The binder covered a patch on a ketosteroid isomerase-related protein from Bradyrhizobium, where a helix presented leucine and isoleucine side chains among basic and polar ones. Neighbouring loops and strands added aromatic rings, more leucines and further charges.

Target sequence: MPSHVDLAKLFLNILGSGNLSSLKDIFSEDIRIEYPGLRAVTGSGKVVLLLKRIFSQFETLRFEALDFIQDGEKLCVTWKNDGRLKTGDAFRNEGATVLHIKNGAIDYVSDYFKYDRKDTQP

Starting binder, a nanobody (VHH): QVQLVESGGGLVQAGGSLRLSCAASGSSSRFLAEGWYRQAPGKQRELVAAIGIFGNIEYADSVKGRFTLSRDNAKNTVYLQMNSLKPEDTAVYYCNVDDLTEYWGQGTQVTVSS

Predicted starting complex, target first:
């Protein structure tokens, strides 16, 4: 069985791969995601659809996993990424992802971004 | 259940300006994409401008440099500033948001006279 760390790395690699359909193989049926700024979404089909719509905006994207903090079923992975949006703009972010992993499947994802986006200022 | 309230349309002479507003209610969160489409009589609806979750903005080629899309997150409102208007900009403008379900405003008429 892959470790929780292996599963987190696989998750991040899939997000950067442009082929997100394989996420259904590592998600529980009732997975819940809390993506920054968006309503929470529940259900593997809906979560995969959401992530496809988010990450299809990139021409290229690569994640580098940094630190892993694990306690039981919960894992926090910190990361940085870089890439290029399909608009041509360079993109960089840093953050943390909290995962809950049960029975070899991810059943919860919550992302936290290190930096504010310019278009989100009140 | 998301509801969109559009305002700011009207009649303006060529070269003039208008500012469209679209306030979203029924949700406090942001959307995957938000923006404006337009439809002139006898034509298909076309994208005018849209902003994605990462702040990336896409404009139709015909409006680049003249139109500016912006968002006020505190008011959950998107704006379309339309400068240097031309008669070919005449259309019904529709607010659109994407939240895995697309929501559309009722449309607001923009008429640019020569």
């Amino acid at each position: 069985m892959p470790s929780h760390v292996d599963l987190a790395k696989l998750f991040l690699n899939i997000l950067g791969s442009g082929n997100l359909s394989s996420l259904k193989d590592i998600f529980s049926e009732d997975i819940r995601i809390e993506y920054p700024g968006l309503r929470a979404v529940t259900g593997s089909g809906k979560v995969v659809l959401l992530l496809k719509r988010i990450f299809s905006q990139f021409e290229t994207l690569r994640f580098e996993a940094l630190d892993f903090i694990q306690d039981g079923e919960k894992l926090c992975v910190t990361w940085k990424n870089d890439g290029r949006l399909k608009t041509g703009d360079a993109f960089r972010n840093e953050g943390a992802t909290v995962l809950h992993i049960k029975n070899g499947a991810i059943d919860y994802v919550s992302d936290y971004f290190k930096y504010d986006r310019k278009d989100t200022q009140p | 259940q998301v509801q969109l309230v559009e305002s700011g349309g009207g009649l303006v002479q060529a070269g003039g300006s208008l500012r469209l507003s679209c306030a979203a209610s029924g949700s406090s969160s942001r959307f995957l994409a938000e923006g404006w489409y337009r439809q002139a009589p006898g034509k298909q609806r076309e994208l005018v401008a849209a902003i994605g979750i990462f702040g990336n903005i896409e404009y139709a080629d015909s409006v680049k440099g003249r139109f500016t899309l912006s968002r006020d997150n505190a008011k959950n409102t998107v704006y379309l500033q339309m400068n240097s208007l031309k008669p070919e900009d005449t259309a019904v403008y529709y607010c659109n948001v994407d939240d895995l379900t697309e929501y559309w405003g009722q449309g607001t008429q923009v008429t640019v006279s020569s």

Residues are numbered sequentially along each chain, not by an antibody scheme. Structures and outcomes alike were computed, so every verdict came from a prediction rather than an assay. Each mutant was made from, and compared with, the best design up to that point, called the parent sequence.

## Mutant 1: L100P

The binder's L100, in CDR3, lay against target V41, L49, L50 and R53. With proline there, the mutant was predicted to bind far worse and was dropped. It could not be placed reliably on the target. Proline has less reach than leucine and restricts the backbone, and either could have mattered.

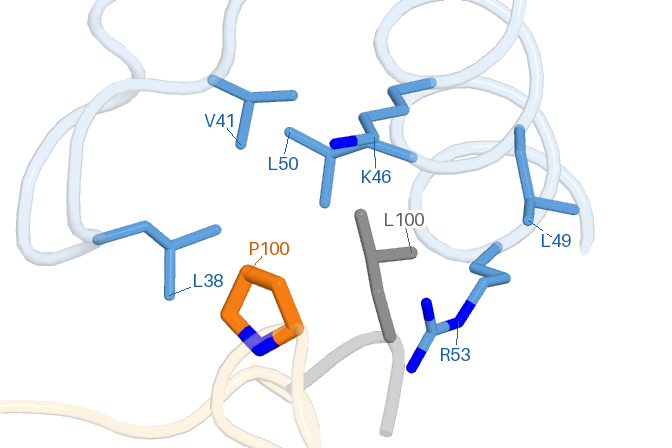
L100P, with the old side chain in gray, the new one in orange and target residues, including V41, L49, L50 and R53, in blue. These views use one predicted model apiece and draw its polar contacts as dashes; a bond that most other predictions lack is treated as absent in the text.

## Mutant 2: D98Y

In the same loop, D98 formed a salt bridge with target R53. Swapping it for tyrosine was expected to hurt badly, so the aspartate stayed. No trustworthy complex emerged, plausibly because a bulky, neutral ring could not replace a carboxylate as the arginine's partner.

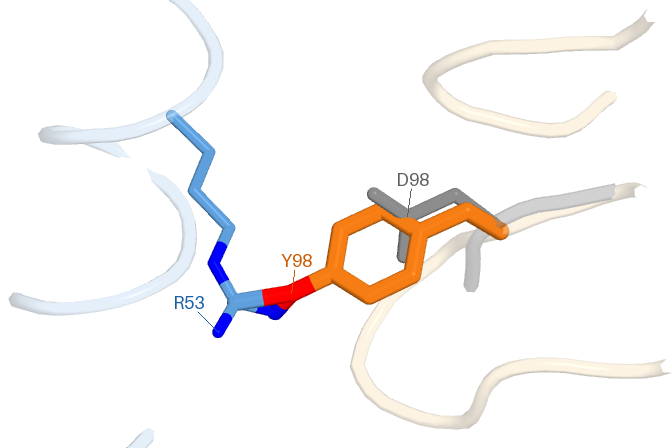
D98Y beside target R53.

## Mutant 3: L100G

This swap removed the side chain with which L100 touched target V41, L49, L50 and R53. Predicted binding was worse, and the parent sequence stood. Glycine made no lasting contact, and CDR1 changed too: S29 left target L38 and R39, while R30 rested on target G37 without its backbone hydrogen bond. The leucine may therefore have helped to position the binder beyond its own loop.

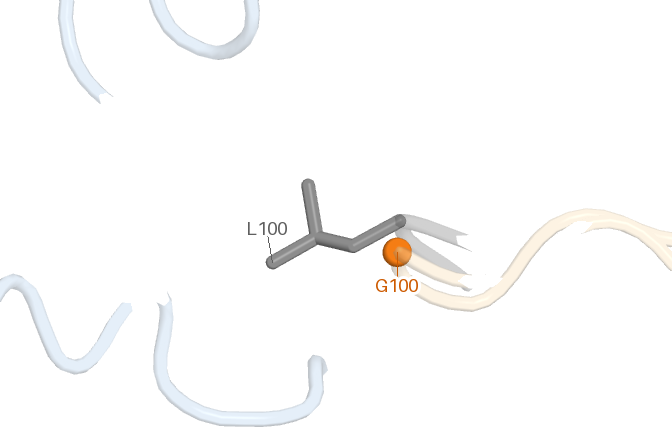
L100G, with the old binder laid onto the new pose and no target residue near enough to draw.

## Mutant 4: S29Y and L100F

Aromatic rings replaced S29, which lay on target L38 and R39, and L100, on target V41, L49, L50 and R53. The pair was predicted to be damaging and was not kept. Y29 had the same partners as serine, while F100 touched target L49 and L50 and hydrogen-bonded through its backbone to R53. Binder R30 and R71 both lost salt bridges to target D119, a possible cause that could not be assigned to either swap.

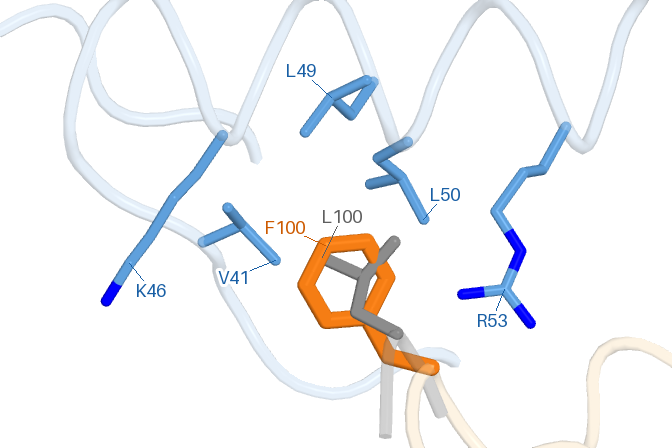
L100F among target V41, K46, L49, L50 and R53.

## Mutant 5: S29Y, I53L and D99Q

One residue changed in each CDR. S29 had touched target L38 and R39, I53 had touched target Y35 and L38, and D99 had paired with target R39. The mutant was predicted to bind better and became the parent sequence.

Y29 stayed on target L38 and R39, whereas Q99 only grazed R39. Binder L53 kept isoleucine's contacts, adding target I54 and a backbone hydrogen bond to Q57. Binder R30 also settled against target G37, and the L100 backbone bonded to target R53. Leucine branches farther from the backbone than isoleucine and may have fitted the helix better, though no swap was tested alone.

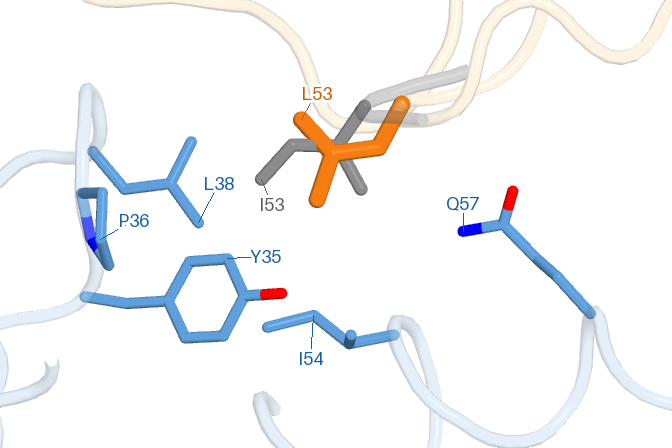
I53L with target Y35, P36, L38, I54 and Q57.

## Mutant 6: L100F and T101P

Binder L100 now touched target L49, L50 and R53, with its backbone bonded to R53, while T101 had no stable partner. Together the swaps were expected to help, and both entered the parent sequence.

F100 lacked that bond but spread across target V41, K46, L49, L50 and R53, and P101 made no steady contact. Binder Q99 gained a hydrogen bond to target R39, and binder L32 took over from L53 on target L38. Proline might have shaped the loop to seat the ring. Since L100F also appeared in the unfavorable mutant 4, any benefit from it probably depended on the surrounding sequence.

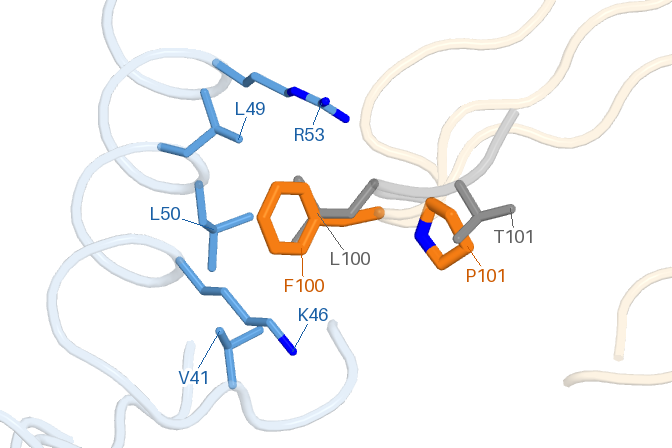
L100F and T101P with target V41, K46, L49, L50 and R53.

## Mutant 7: Y29T and F100I

Beta-branched residues replaced Y29, on target L38 and R39, and F100, on target V41, K46, L49, L50 and R53. The result was predicted to bind much worse and was discarded. T29 kept both partners, but I100 covered only target L49 and L50, with a backbone hydrogen bond to R39. That smaller footprint may have contributed, as may the loss of packing by binder R30 on target G37 and binder N56 on target T87.

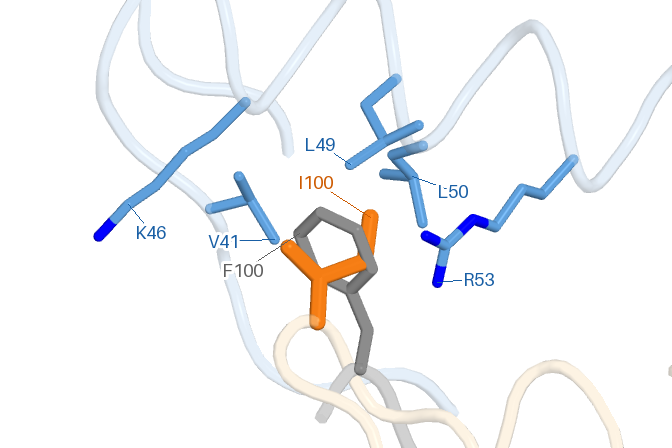
F100I against target V41, K46, L49, L50 and R53.

## Mutant 8: S27Q, F54E and N56W

Binder S27 only brushed target R39, and N56 rested on target T87. F54, in CDR2, sat among target I54, Q57, F58, L85 and F91, its backbone bonded to R117. The three swaps were predicted to be severely damaging, and none was retained.

Q27 found no steady partner, and W56 lay along target Q57, K86 and T87. E54 touched target Q57, F91 and R117 but lost I54, F58 and L85. Placing a charge in this largely hydrophobic pocket was the likeliest cost, although that swap was not isolated.

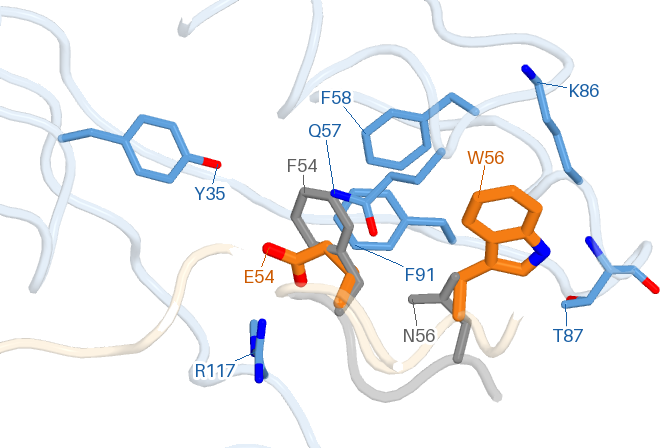
F54E and N56W with target residues including Q57, F58, K86, T87 and F91.

## Mutant 9: G52L

The binder's G52 barely reached target Q57. Leucine here was expected to hurt, and glycine was retained. The new side chain pressed on Q57, but binder L53 lost its backbone hydrogen bond to that residue, and binder R30 came close to the like-charged target R117. The extra packing apparently did not repay these disturbances.

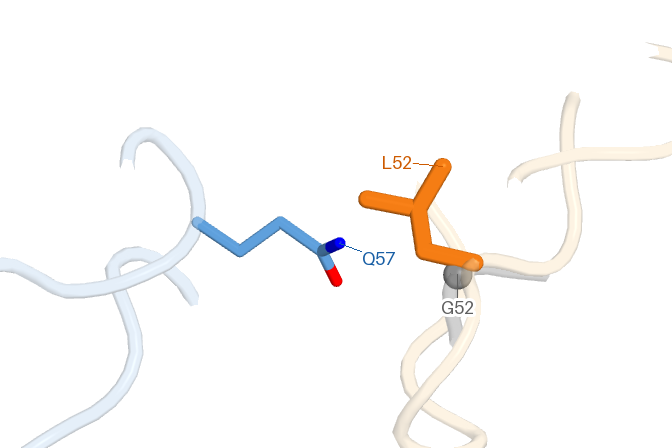
G52L next to target Q57.

## Mutant 10: F54W

A larger ring replaced binder F54 in the pocket of target I54, Q57, F58, L85 and F91. The swap was predicted to be tolerated, with no clear gain, so the parent sequence was unchanged. W54 kept those contacts and leaned on target R117 in place of a backbone hydrogen bond, while binder R30 drew near that same positive charge. The pocket seemed to accept either aromatic residue.

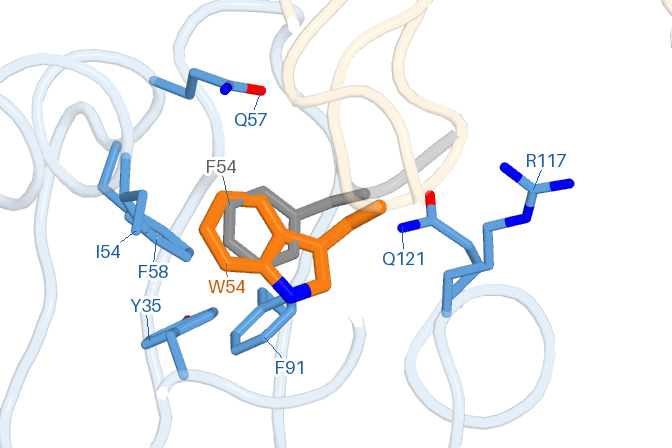
F54W with target residues including I54, Q57, F58, F91 and R117.

## Mutant 11: G52I

Isoleucine replaced binder G52, at the fringe of target Q57. This mutant was predicted to bind worse and was set aside. I52 met target R53 and Q57, and the pose shifted: binder F54 left target Q57 and L85 and reached F113, while binder L32 lost target L38. Taken with G52L, this suggested that bulk here disturbed the neighbouring contacts.

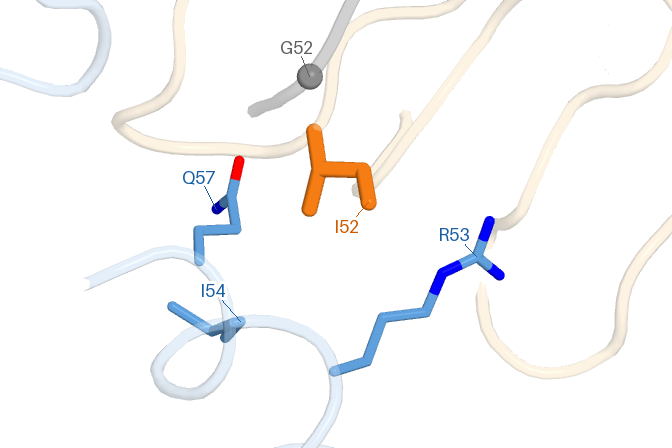
G52I near target R53, I54 and Q57.

## Mutant 12: F100R

Arginine replaced the binder ring that covered target V41, K46, L49, L50 and R53. Predicted binding fell sharply, and F100 stayed. There was no dependable pose to inspect, but a positive side chain would be expected to suit poorly a hydrophobic patch bordered by lysine and arginine.

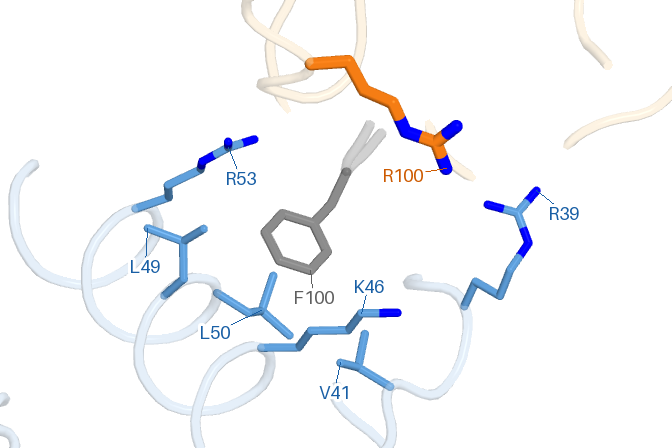
F100R laid onto the earlier design's pose, with target R39, V41, K46, L49, L50 and R53.

## Mutant 13: R30Y and L53F

Binder R30 made a backbone-to-backbone hydrogen bond with target G37 and, in this parent sequence, a salt bridge with D116. Binder L53 touched target Y35 and I54, its backbone bonded to Q57. Making both aromatic was expected to hurt greatly, and neither swap survived. The complex was too uncertain to read, leaving lost charge pairing and crowding as possible causes.

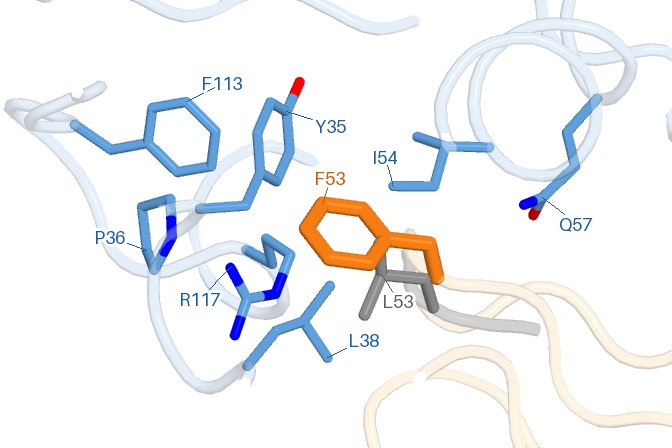
L53F with target residues including Y35, L38, I54 and Q57.

## Mutant 14: F54L, G55L and F100L

Leucine replaced F54 in the pocket around target F58 and F91, G55 at the edge of target D119, and F100 on the patch around target L49 and L50. The combination was predicted to be highly damaging and was rejected. No reliable binding mode was found. Leucine had served at position 100 in earlier parent sequences, which cast some suspicion on the CDR2 swaps without settling the matter.

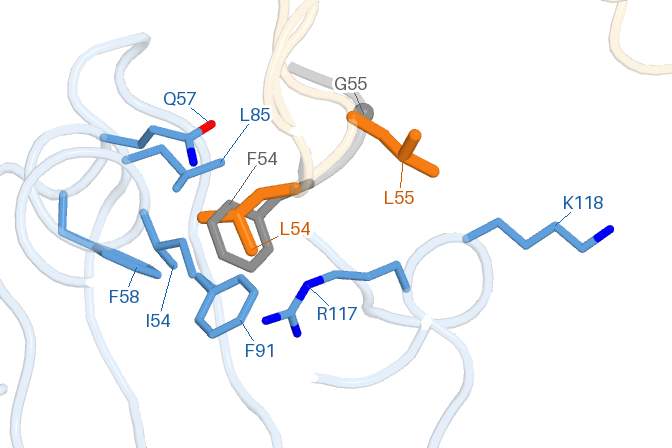
F54L and G55L with target residues including I54, F58, L85 and F91.

## Mutant 15: L32Y, L53A and F54L

Binder L32 lay against target L38, L50, R53 and I54. Binder L53 touched target Y35 and I54, and F54 occupied the pocket around target F58 and F91. With all three swapped, the mutant was predicted to bind far worse and went no further. Its contacts could not be assigned with confidence. Enlarging one side chain while shrinking two may have spoiled the fit around target I54, which all three had shared.

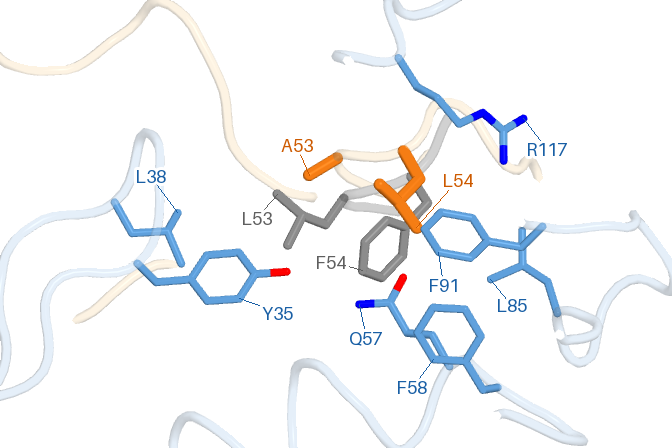
F54L and L53A laid onto the earlier design's pose, with target residues including Y35, L38, F58 and F91.

## Mutant 16: Y29F, G55N and F100N

Y29 rested on target L38 and R39, G55 skimmed target D119, and F100 covered the patch around target L49 and L50. These swaps were expected to do considerable harm, so the parent sequence remained. No convincing pose was obtained. A small polar amide would be a poor substitute for the ring at position 100, though the other swaps could have contributed.

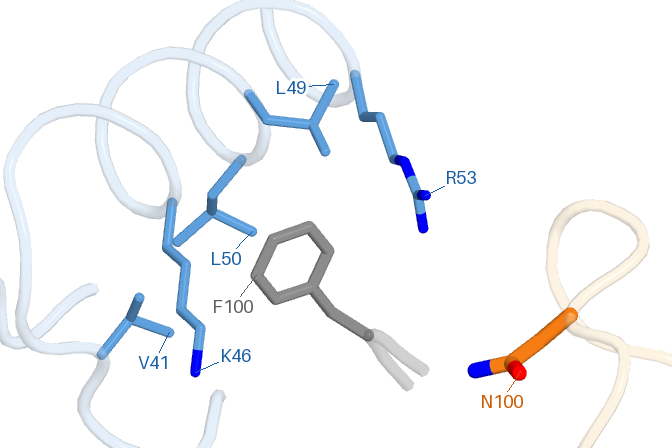
F100N laid onto the earlier design's pose, with target V41, K46, L49, L50 and R53.

## Mutant 17: N56Q

The binder's N56, which touched target T87, was lengthened by one methylene group. The swap was predicted to be advantageous and joined the parent sequence. Q56 kept target T87, reached L85 and hydrogen-bonded to Q57, which also gained a bond to the backbone of binder L32. The extra length probably let the amide find its partner while the rest of the side chain packed.

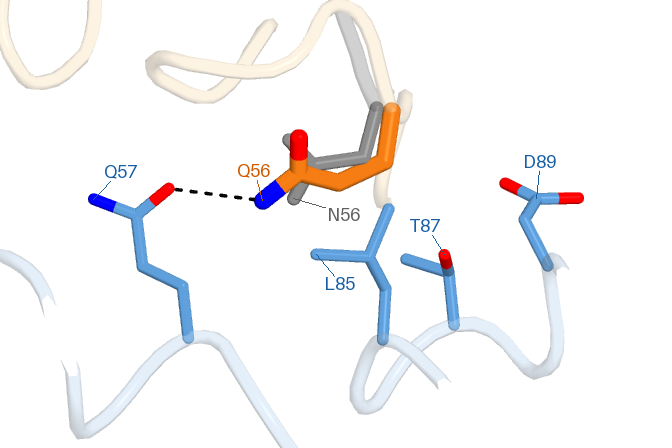
N56Q with target Q57, L85, T87 and D89.

## Mutant 18: L32Y

Binder L32 nestled among target L38, L50, R53 and I54, with its backbone now bonded to Q57. Tyrosine was predicted to make binding much worse and was not adopted. Y32 kept the same packing partners but lost the hydrogen bond, while binder L53 regained target L38. These modest changes did not explain so large a drop, although the bigger, more polar ring may have fitted poorly.

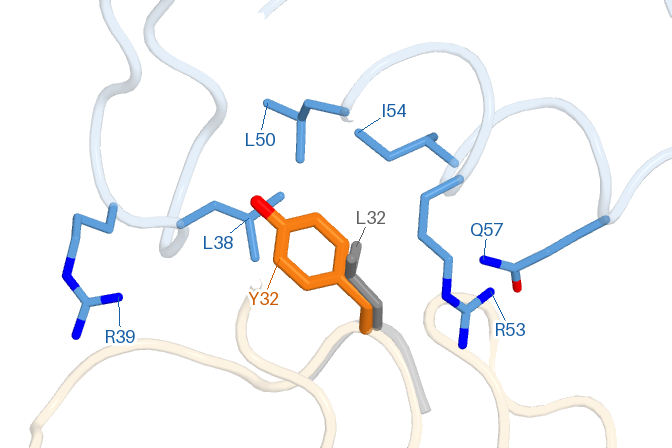
L32Y among target L38, R39, L50, R53, I54 and Q57.

## Mutant 19: Y29Q

Glutamine replaced binder Y29, which lay on target L38 and R39. The swap was expected to hurt, and tyrosine stayed. Q29 touched only R39, and binder L32 also lost target L38. A flexible polar side chain probably covered that leucine less well than the ring had.

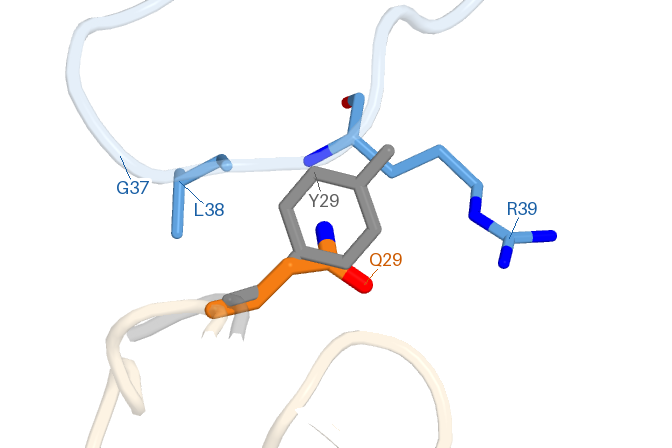
Y29Q beside target G37, L38 and R39.

## The resulting design and the target's preferences

The best design overall was mutant 17, carrying S29Y, I53L, N56Q, D99Q, L100F and T101P. It was predicted to bind far better than the starting nanobody, with a confidently modelled interface.

Final sequence: QVQLVESGGGLVQAGGSLRLSCAASGSSYRFLAEGWYRQAPGKQRELVAAIGLFGQIEYADSVKGRFTLSRDNAKNTVYLQMNSLKPEDTAVYYCNVDQFPEYWGQGTQVTVSS

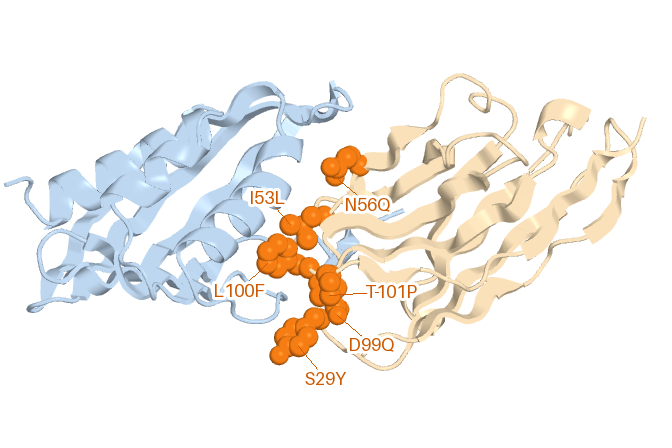
The whole final complex, with the target in pale blue, the binder in pale orange and side chains that differ from the start as orange spheres.

The predictions favored an aromatic anchor in each of two hydrophobic sites. Phenylalanine or tryptophan at binder position 54 suited the pocket of target I54, F58, L85 and F91. Phenylalanine at 100, introduced together with P101, suited the patch of target V41, L49 and L50. Binder leucines at 32 and 53 both packed against target I54, and tyrosine at 29 covered target L38 and R39.

The favored polar contacts were aspartate at 98 against target R53, glutamine at 56 against target Q57, and backbone hydrogen bonds from binder 30 to target G37 and from binder 32 and 53 to target Q57. The salt bridge at binder position 99 appeared dispensable. Single swaps argued against bulk in place of G52, tyrosine at 32 or 98, glutamine at 29, and glycine, proline or arginine at 100. Non-aromatic residues at 54 also looked unfavorable, though they were only tried alongside other swaps.